Student: What are the two sequences?

Tutor: The target is an Hpt domain-containing protein from Bacteriovorax: MEIMKDQQIVYLSRRQAEVAQLKESLAKDDFEFSQVVGHRLKGHGETFGFPQISALGVSLETAAKDRNMEKLKEIVKTLDDMVEENIRLINA

The starting design is a 75-residue minibinder: MDDDEELREFAYFMFRKIREAAEKGGSVSPEDVRELAKLIQKMLKENPDLSDSLRNDLNKILKELKEIEEEVKKQ

Structure prediction before any mutation:
């Protein structure tokens, strides 16, 4: 459905801004923001057509609760790459 | 920032487009209507801690989508 694509573009754009905020939060040893974002991604990624974003949300929430900085950095990098790639594919 | 608002915006936007297409006799199929209903049911299932307000809105949309599906089937 073409109108779903418009909503997907808005969604991914919001995730781009959110990734930047995630990177800033990790630089400050702020695990709570990552936990909140992870919970949100889990709840809406698949709805917008991105099941892997929902899976990353689960991982992010769990790593944040564990205060696992190395895992958090890895997940945020994966999310960043995934969002960038999907923006390119939608605009292609 | 509020999880509820992003989901509400999506649900109402998609519902409005389906309703408008059905009212104009456009290219909306029963499958299109059912697909949106499934997405909204999935929203409810995957987000058990939604506010009462959003949960009520989503259930109202589901009821209205069922009516739209029946109307589209008659076309």
């Amino acid at each position: 459905m073409e109108i779903m694509k418009d909503q997907q573009i808005v969604y991914l754009s919001r995730r781009q801004a959110e990734v930047a905020q995630l990177k800033e939060s990790l630089a400050k040893d702020d695990f709570e923001f990552s936990q909140v974002v992870g919970h949100r991604l889990k709840g809406h990624g698949e709805t917008f057509g991105f099941p892997q974003i929902s899976a990353l949300g689960v991982s992010l929430e769990t790593a944040a609760k564990d205060r696992n900085m190395e895992k958090l950095k890895e997940i945020v990098k994966t999310l960043d790459d995934m969002v960038e790639e999907n923006i390119r594919l939608i605009n292609a | 920032m509020d999880d509820d608002e992003e989901l509400r915006e999506f649900a109402y936007f998609m519902f409005r487009k389906i309703r408008e297409a059905a009212e104009k006799g456009g290219s909306v199929s029963p499958e299109d209507v059912r697909e949106l209903a499934k997405l909204i049911q999935k929203m409810l299932k995957e987000n058990p801690d939604l506010s009462d307000s959003l949960r009520n809105d989503l259930n109202k949309i589901l009821k209205e989508l069922k009516e739209i599906e029946e109307e589209v089937k008659k076309q």

Student: Where do they meet?

Tutor: On a mostly helical face of the target. The binder's first helix lies against target Met1, Ile3, Met4, Gln7, Arg14, Arg15 and Phe48. Its second helix and the following loop meet target His39, Gly43, Glu46 and Thr47. All structures and binding effects here are computed, not measured. Each mutant is compared with the template, the best design so far.

Student: What does L7Y do?

Tutor: It scores below the template. Binder Leu7, in the first helix, only grazes target His44, and with tyrosine there is no reliable pose. The larger ring may not fit.

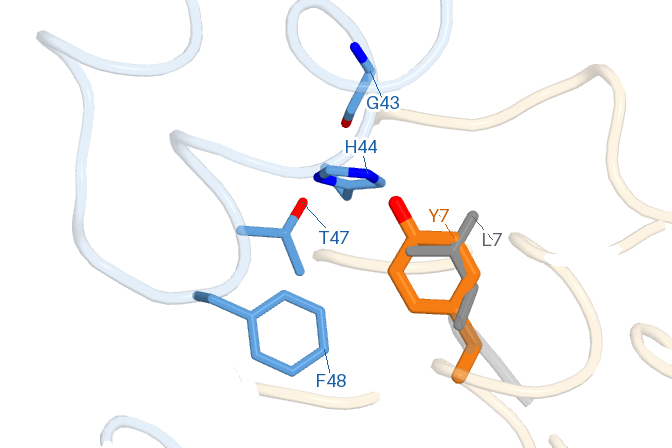
L7Y near target Gly43, His44, Thr47 and Phe48, with the old side chain gray, the new one orange and the target blue. Each close-up shows one of several predicted models, with close polar atoms joined by dashes; a bond that most other predictions lack is treated as absent in the text.

Student: And F13Y?

Tutor: This swap is predicted to improve binding and becomes the template. Phe13, in the first helix, packs against target Ile3 and Gln7. Tyrosine keeps the Gln7 contact and hydrogen-bonds to target Asp6, so its hydroxyl probably makes the difference.

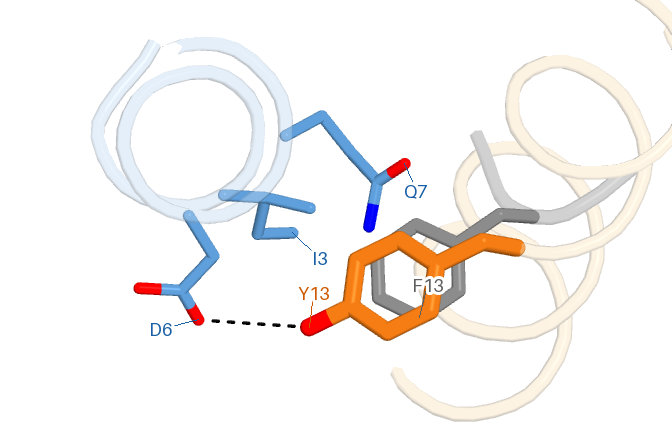
F13Y beside target Ile3, Asp6 and Gln7.

Student: What about D2N?

Tutor: It scores about level, so the template stays. In the binder's opening loop, aspartate and asparagine alike only brush target Arg40, suggesting that this charge matters little.

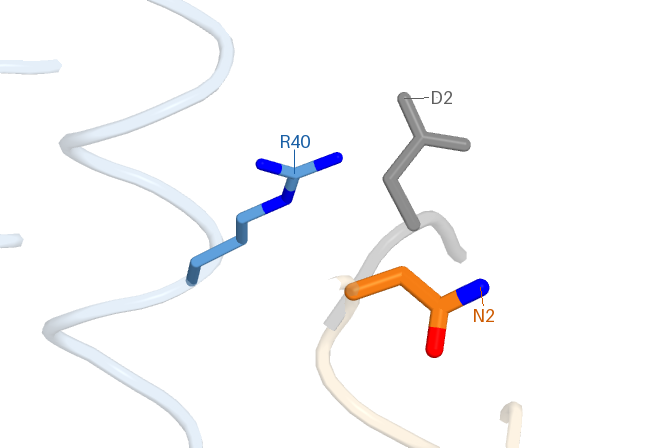
D2N near target Arg40.

Student: How does Y13M+M14E+E35H fare?

Tutor: It is expected to reduce affinity. Met13 loses the hydrogen bond to target Asp6. Binder Met14 packs on target Ile3 and Met4, whereas Glu14 puts a negative charge near Asp6. His35 makes only faint contact. Either of the first two swaps could be responsible, despite a new salt bridge from binder Lys17 to Asp6.

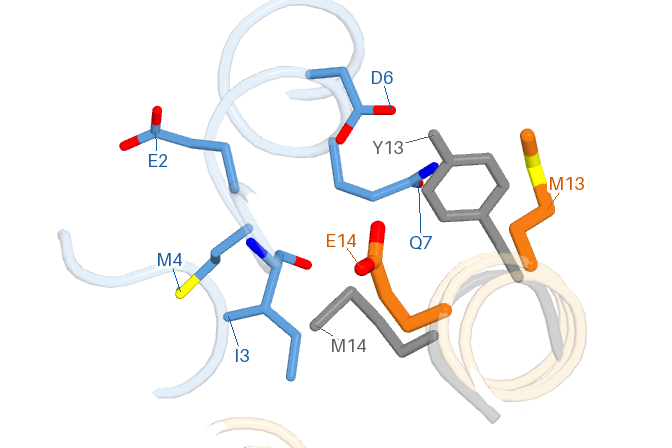
Y13M and M14E among target Ile3, Met4, Asp6 and Gln7.

Student: And E9D+K17I+E46L?

Tutor: Predicted binding is essentially unchanged. The shorter Asp9 loses the salt bridge to target Arg14, while Ile17 packs against target Ile3. Leu46 replaces a like-charge pairing with packing against the target's Glu46. Gains and losses may cancel.

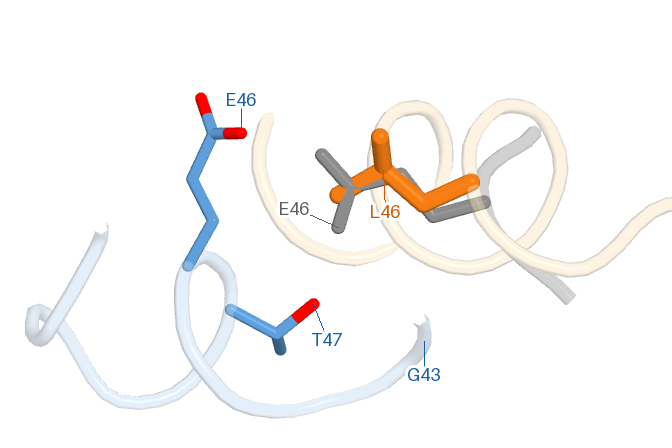
E46L beside target Gly43, Glu46 and Thr47.

Student: Does M1E change anything?

Tutor: It scores much like the template. Binder Met1 hardly reaches target Arg40, and glutamate finds no lasting partner.

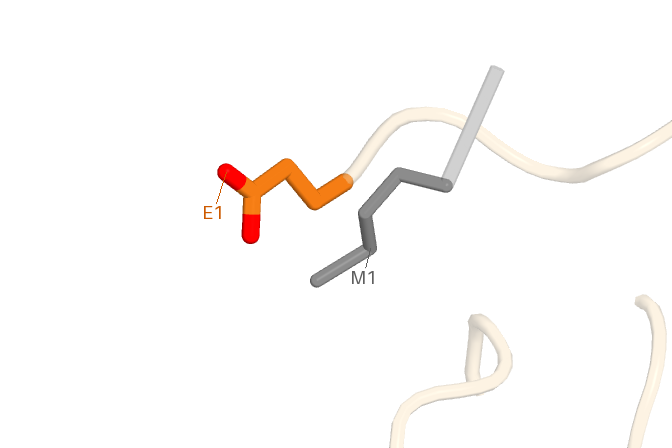
M1E, with the old binder overlaid on the new pose and no target residue close enough to draw.

Student: What about M1D+E6M+E35N?

Tutor: That is predicted to impair binding severely, and no dependable pose emerges. Binder Glu6, in the first helix, packs on target Arg14 and forms a salt bridge with Arg15, which methionine cannot do. Positions 1 and 35 have only slight contacts, so E6M is the likeliest cause, though it isn't isolated.

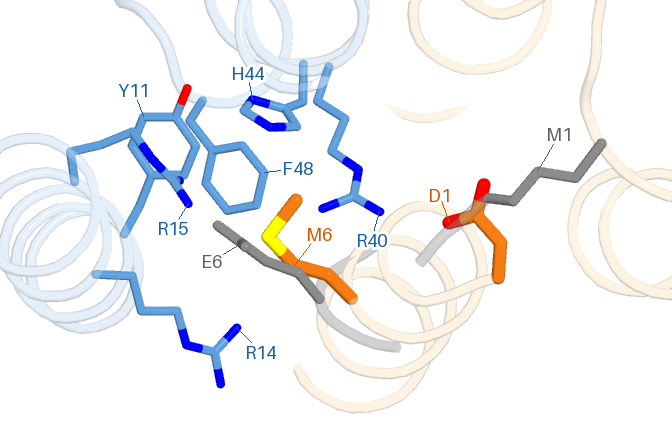
E6M and M1D, shown with target Arg14, Arg15, Arg40 and His44.

Student: And D3E?

Tutor: Expected affinity stays about the same. Binder Asp3, in the opening loop, forms a salt bridge with target Arg40 but sits near target Glu18. Glutamate sheds both the attraction and the repulsion, packing on Arg40 and His44 in what looks like an even trade.

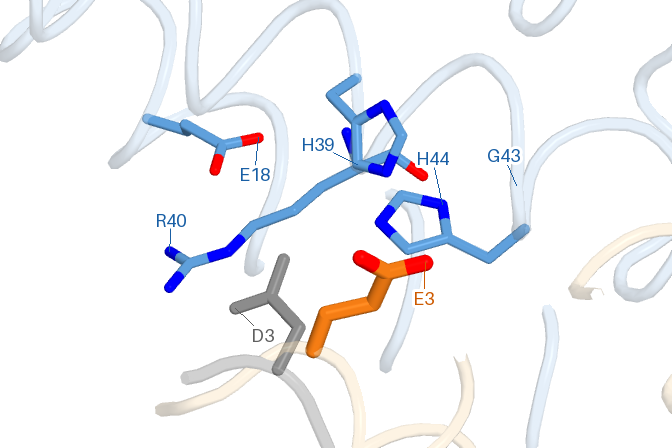
D3E among target Glu18, Arg40 and His44.

Student: How about E6D+Y13F+N47Y?

Tutor: It scores far below the template, with no trustworthy pose. Asp6 in the binder may be too short to reach target Arg15, and Phe13 lacks the hydroxyl for target Asp6. Tyrosine also displaces binder Asn47, a loop residue that hydrogen-bonds to the backbone of target Gly43. Their effects can't be separated.

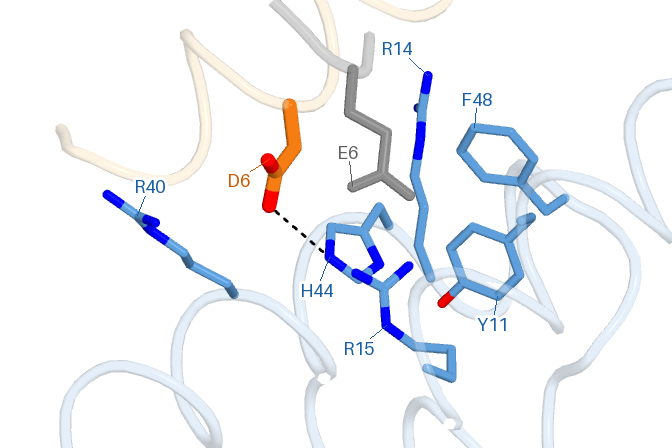
E6D near target Tyr11, Arg14 and Arg15.

Student: What does F10L+Y13W+K17Y give?

Tutor: This mutant is predicted to impair binding. Binder Phe10, in the first helix, packs against target Met4, Gln7 and Phe48, and the smaller leucine loses Met4. Trp13 packs on target Ile3 and Gln7 without bonding to Asp6, and Tyr17 rests on Ile3. The added packing apparently doesn't repay the losses.

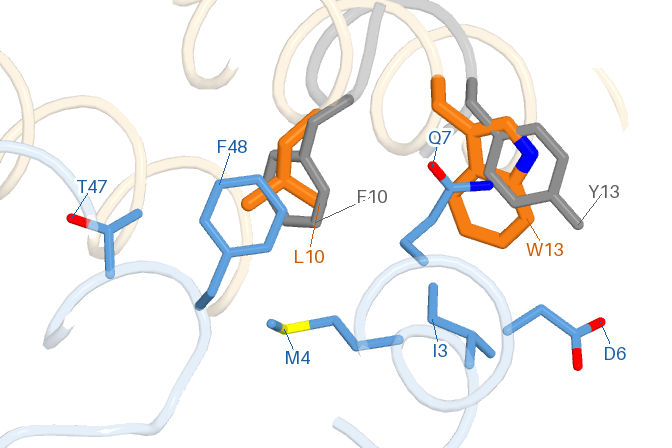
F10L and Y13W beside target Ile3, Met4, Asp6, Gln7 and Phe48.

Student: And K42L?

Tutor: It is expected to enhance affinity and becomes the template. Lys42, in the second helix, has a salt bridge with target Glu46, while leucine only packs against it. Elsewhere, binder Tyr13 now packs on target Asp6 and Lys17 hydrogen-bonds to the backbone of target Ile3, though binder Met43 leaves target Thr47. Exposed salt bridges often contribute little, and the first helix may now sit better.

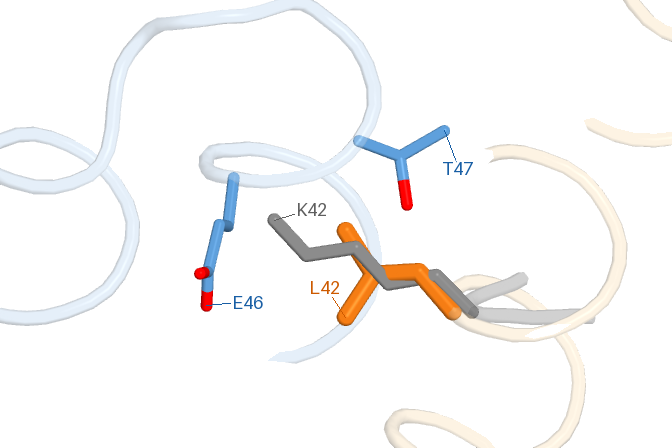
K42L beside target Glu46 and Thr47.

Student: What about M1S?

Tutor: It scores on a par with the template. Binder Met1 has no stable contact here, and serine merely skims target Arg40.

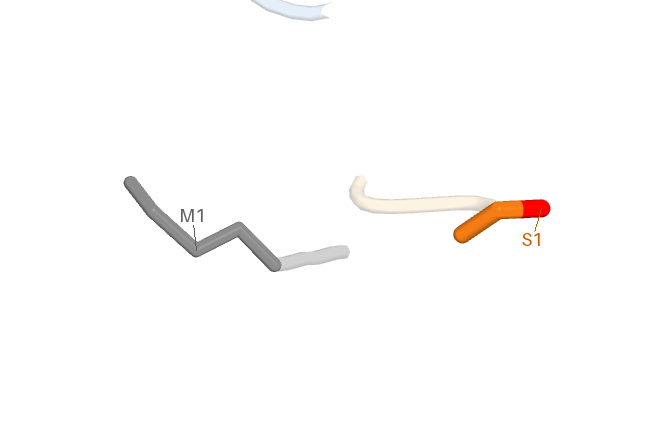
M1S, with the old binder overlaid on the new pose and no target residue within drawing range.

Student: And Y13F+E35A+L42K?

Tutor: That is expected to reduce affinity sharply. It reverses both adopted swaps. The salt bridge to target Glu46 returns, but the hydrogen bonds to target Asp6 and the Ile3 backbone disappear. Position 35 has no steady contact either way, so the reversals probably account for the drop.

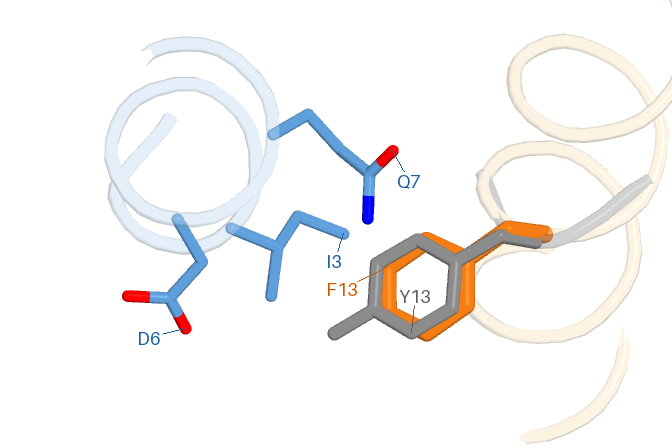
Y13F beside target Ile3, Asp6 and Gln7.

Student: How does F10Y+L42M+E46D do?

Tutor: Far below the template is where it scores. Tyr10 keeps target Gln7, Thr47 and Phe48 but loses Met4, and the hydrogen bonds from binder Tyr13 and Lys17 vanish. Met42 still packs on target Glu46, and Asp46 still faces its like charge. The added hydroxyl may unsettle the first helix, but no swap is tested alone.

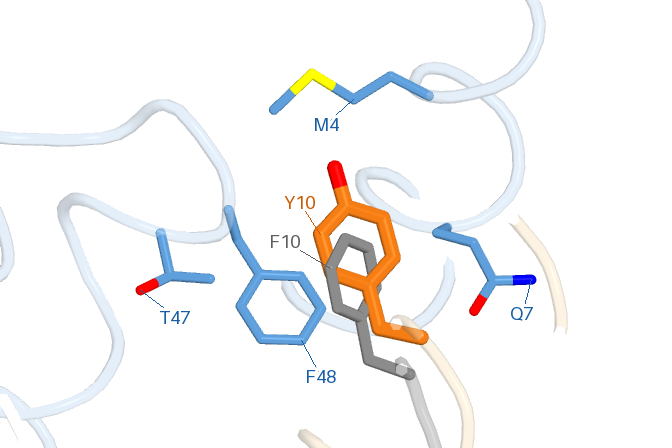
F10Y among target Met4, Gln7, Thr47 and Phe48.

Student: What about M14S?

Tutor: It is predicted to impair binding greatly. Methionine covers the nonpolar side chains of target Ile3 and Met4, while little serine scarcely reaches Ile3. Binder Tyr13 and Lys17 lose their hydrogen bonds too, suggesting that Met14 holds this stretch in place.

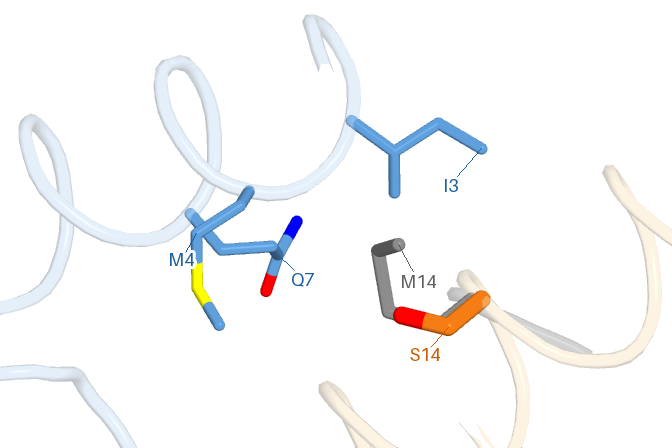
M14S near target Ile3, Met4 and Gln7.

Student: And P30V?

Tutor: No real change in affinity is expected. This second-helix position makes no sustained target contact as proline or valine.

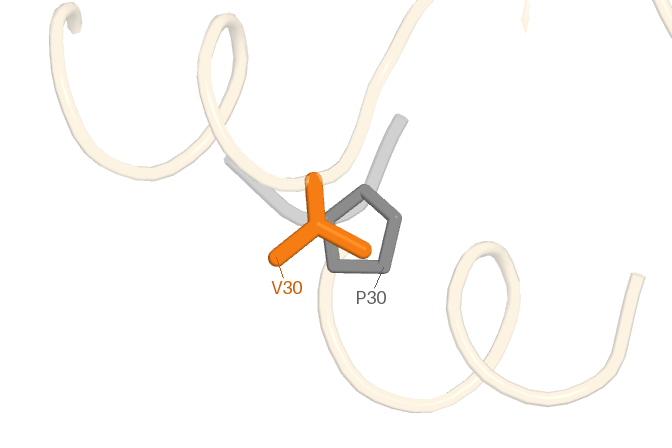
P30V, with no target residue near enough to show.

Student: What does N47R do?

Tutor: It scores far below the template. Like asparagine, arginine packs on target Gly43 and hydrogen-bonds to its backbone, so local contacts don't explain the result. Farther away, binder Asp3 stops packing on target Arg40 and Lys17 loses its bond to Ile3, while other packing appears. The longer side chain may shift the whole binder.

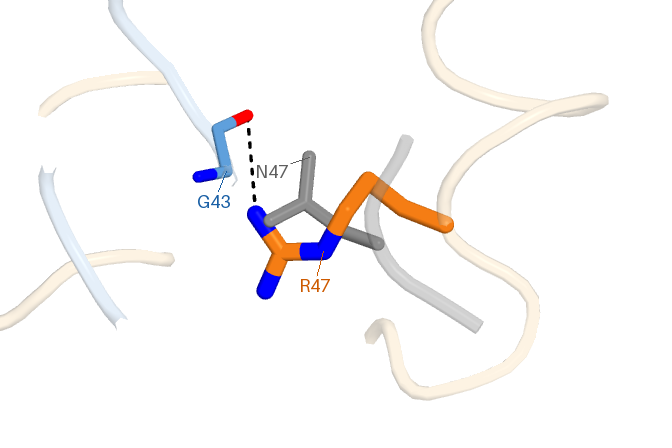
N47R beside target Gly43.

Student: And M1K+E9A+N47S?

Tutor: This is expected to reduce affinity substantially, and the binder finds no convincing pose. Ala9 cannot form the salt bridge to target Arg14, and Ser47 may be too short for target Gly43. Lys1 replaces a residue without steady contacts. The blame can't be apportioned.

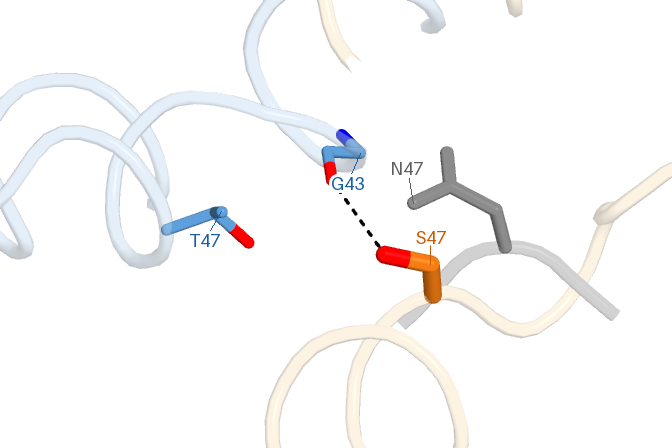
N47S near target Gly43 and Thr47.

Student: What about M1E+Y13N+E35Q?

Tutor: It scores above the template and replaces it. Asn13 trades tyrosine's hydrogen bond with target Asp6 for one with Gln7. Gln35, in the second helix, now packs on the target's Met1, as does binder Met14. Glu1 only grazes target Arg40, and binder Asp3 stops packing there. M1E was neutral on an earlier template, so the other two swaps probably matter more.

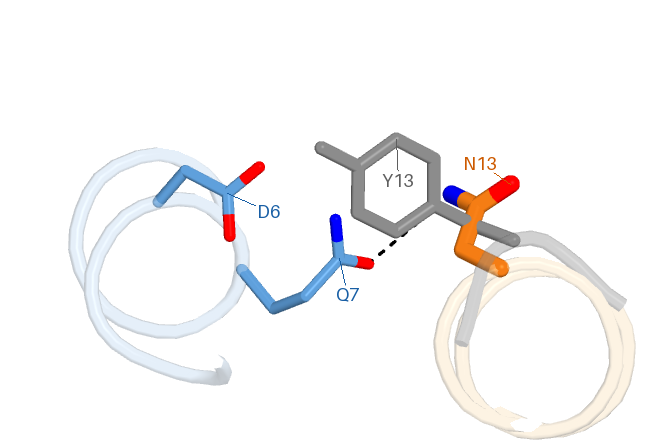
Y13N beside target Asp6 and Gln7.

Student: Which design is best overall?

Tutor: That one, carrying M1E+F13N+E35Q+K42L relative to the start. It scores far above the starting design, with a confidently predicted interface: EDDDEELREFAYNMFRKIREAAEKGGSVSPEDVRQLAKLIQLMLKENPDLSDSLRNDLNKILKELKEIEEEVKKQ

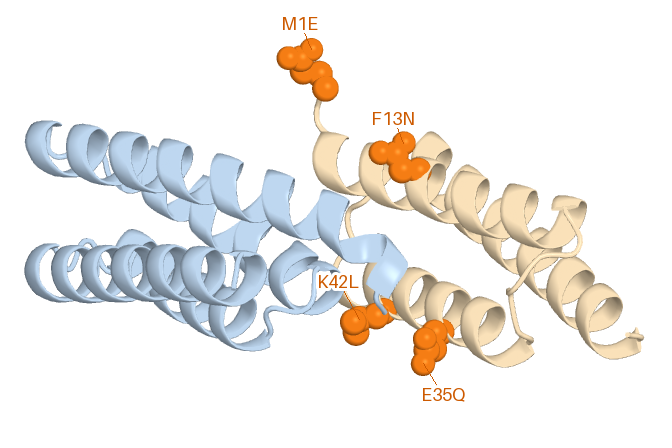
The final complex, with the target pale blue, the binder pale orange and side chains that differ from the start as orange spheres.

Student: So what does this target want from a binder?

Tutor: The predictions favor a nonpolar center, with binder Phe10 against target Met4, Gln7, Thr47 and Phe48, Met14 over target Met1, Ile3 and Met4, and Leu7 beside target His44. Around it, they favor a side chain at 13 that hydrogen-bonds to target Asp6 or Gln7, and glutamates at 6 and 9 facing target Arg14 and Arg15, though the evidence for those glutamates comes from combined swaps.

Further along the binder, they prefer leucine to lysine at 42, against target Glu46, and keep Asn47 at the backbone of target Gly43. Gln35 may help by meeting target Met1. Binder positions 1 to 3 and 30 look tolerant. The predictions argue against tyrosine at 7, a small or acidic residue at 14 and arginine at 47, and more tentatively against replacing Phe10 or Glu6.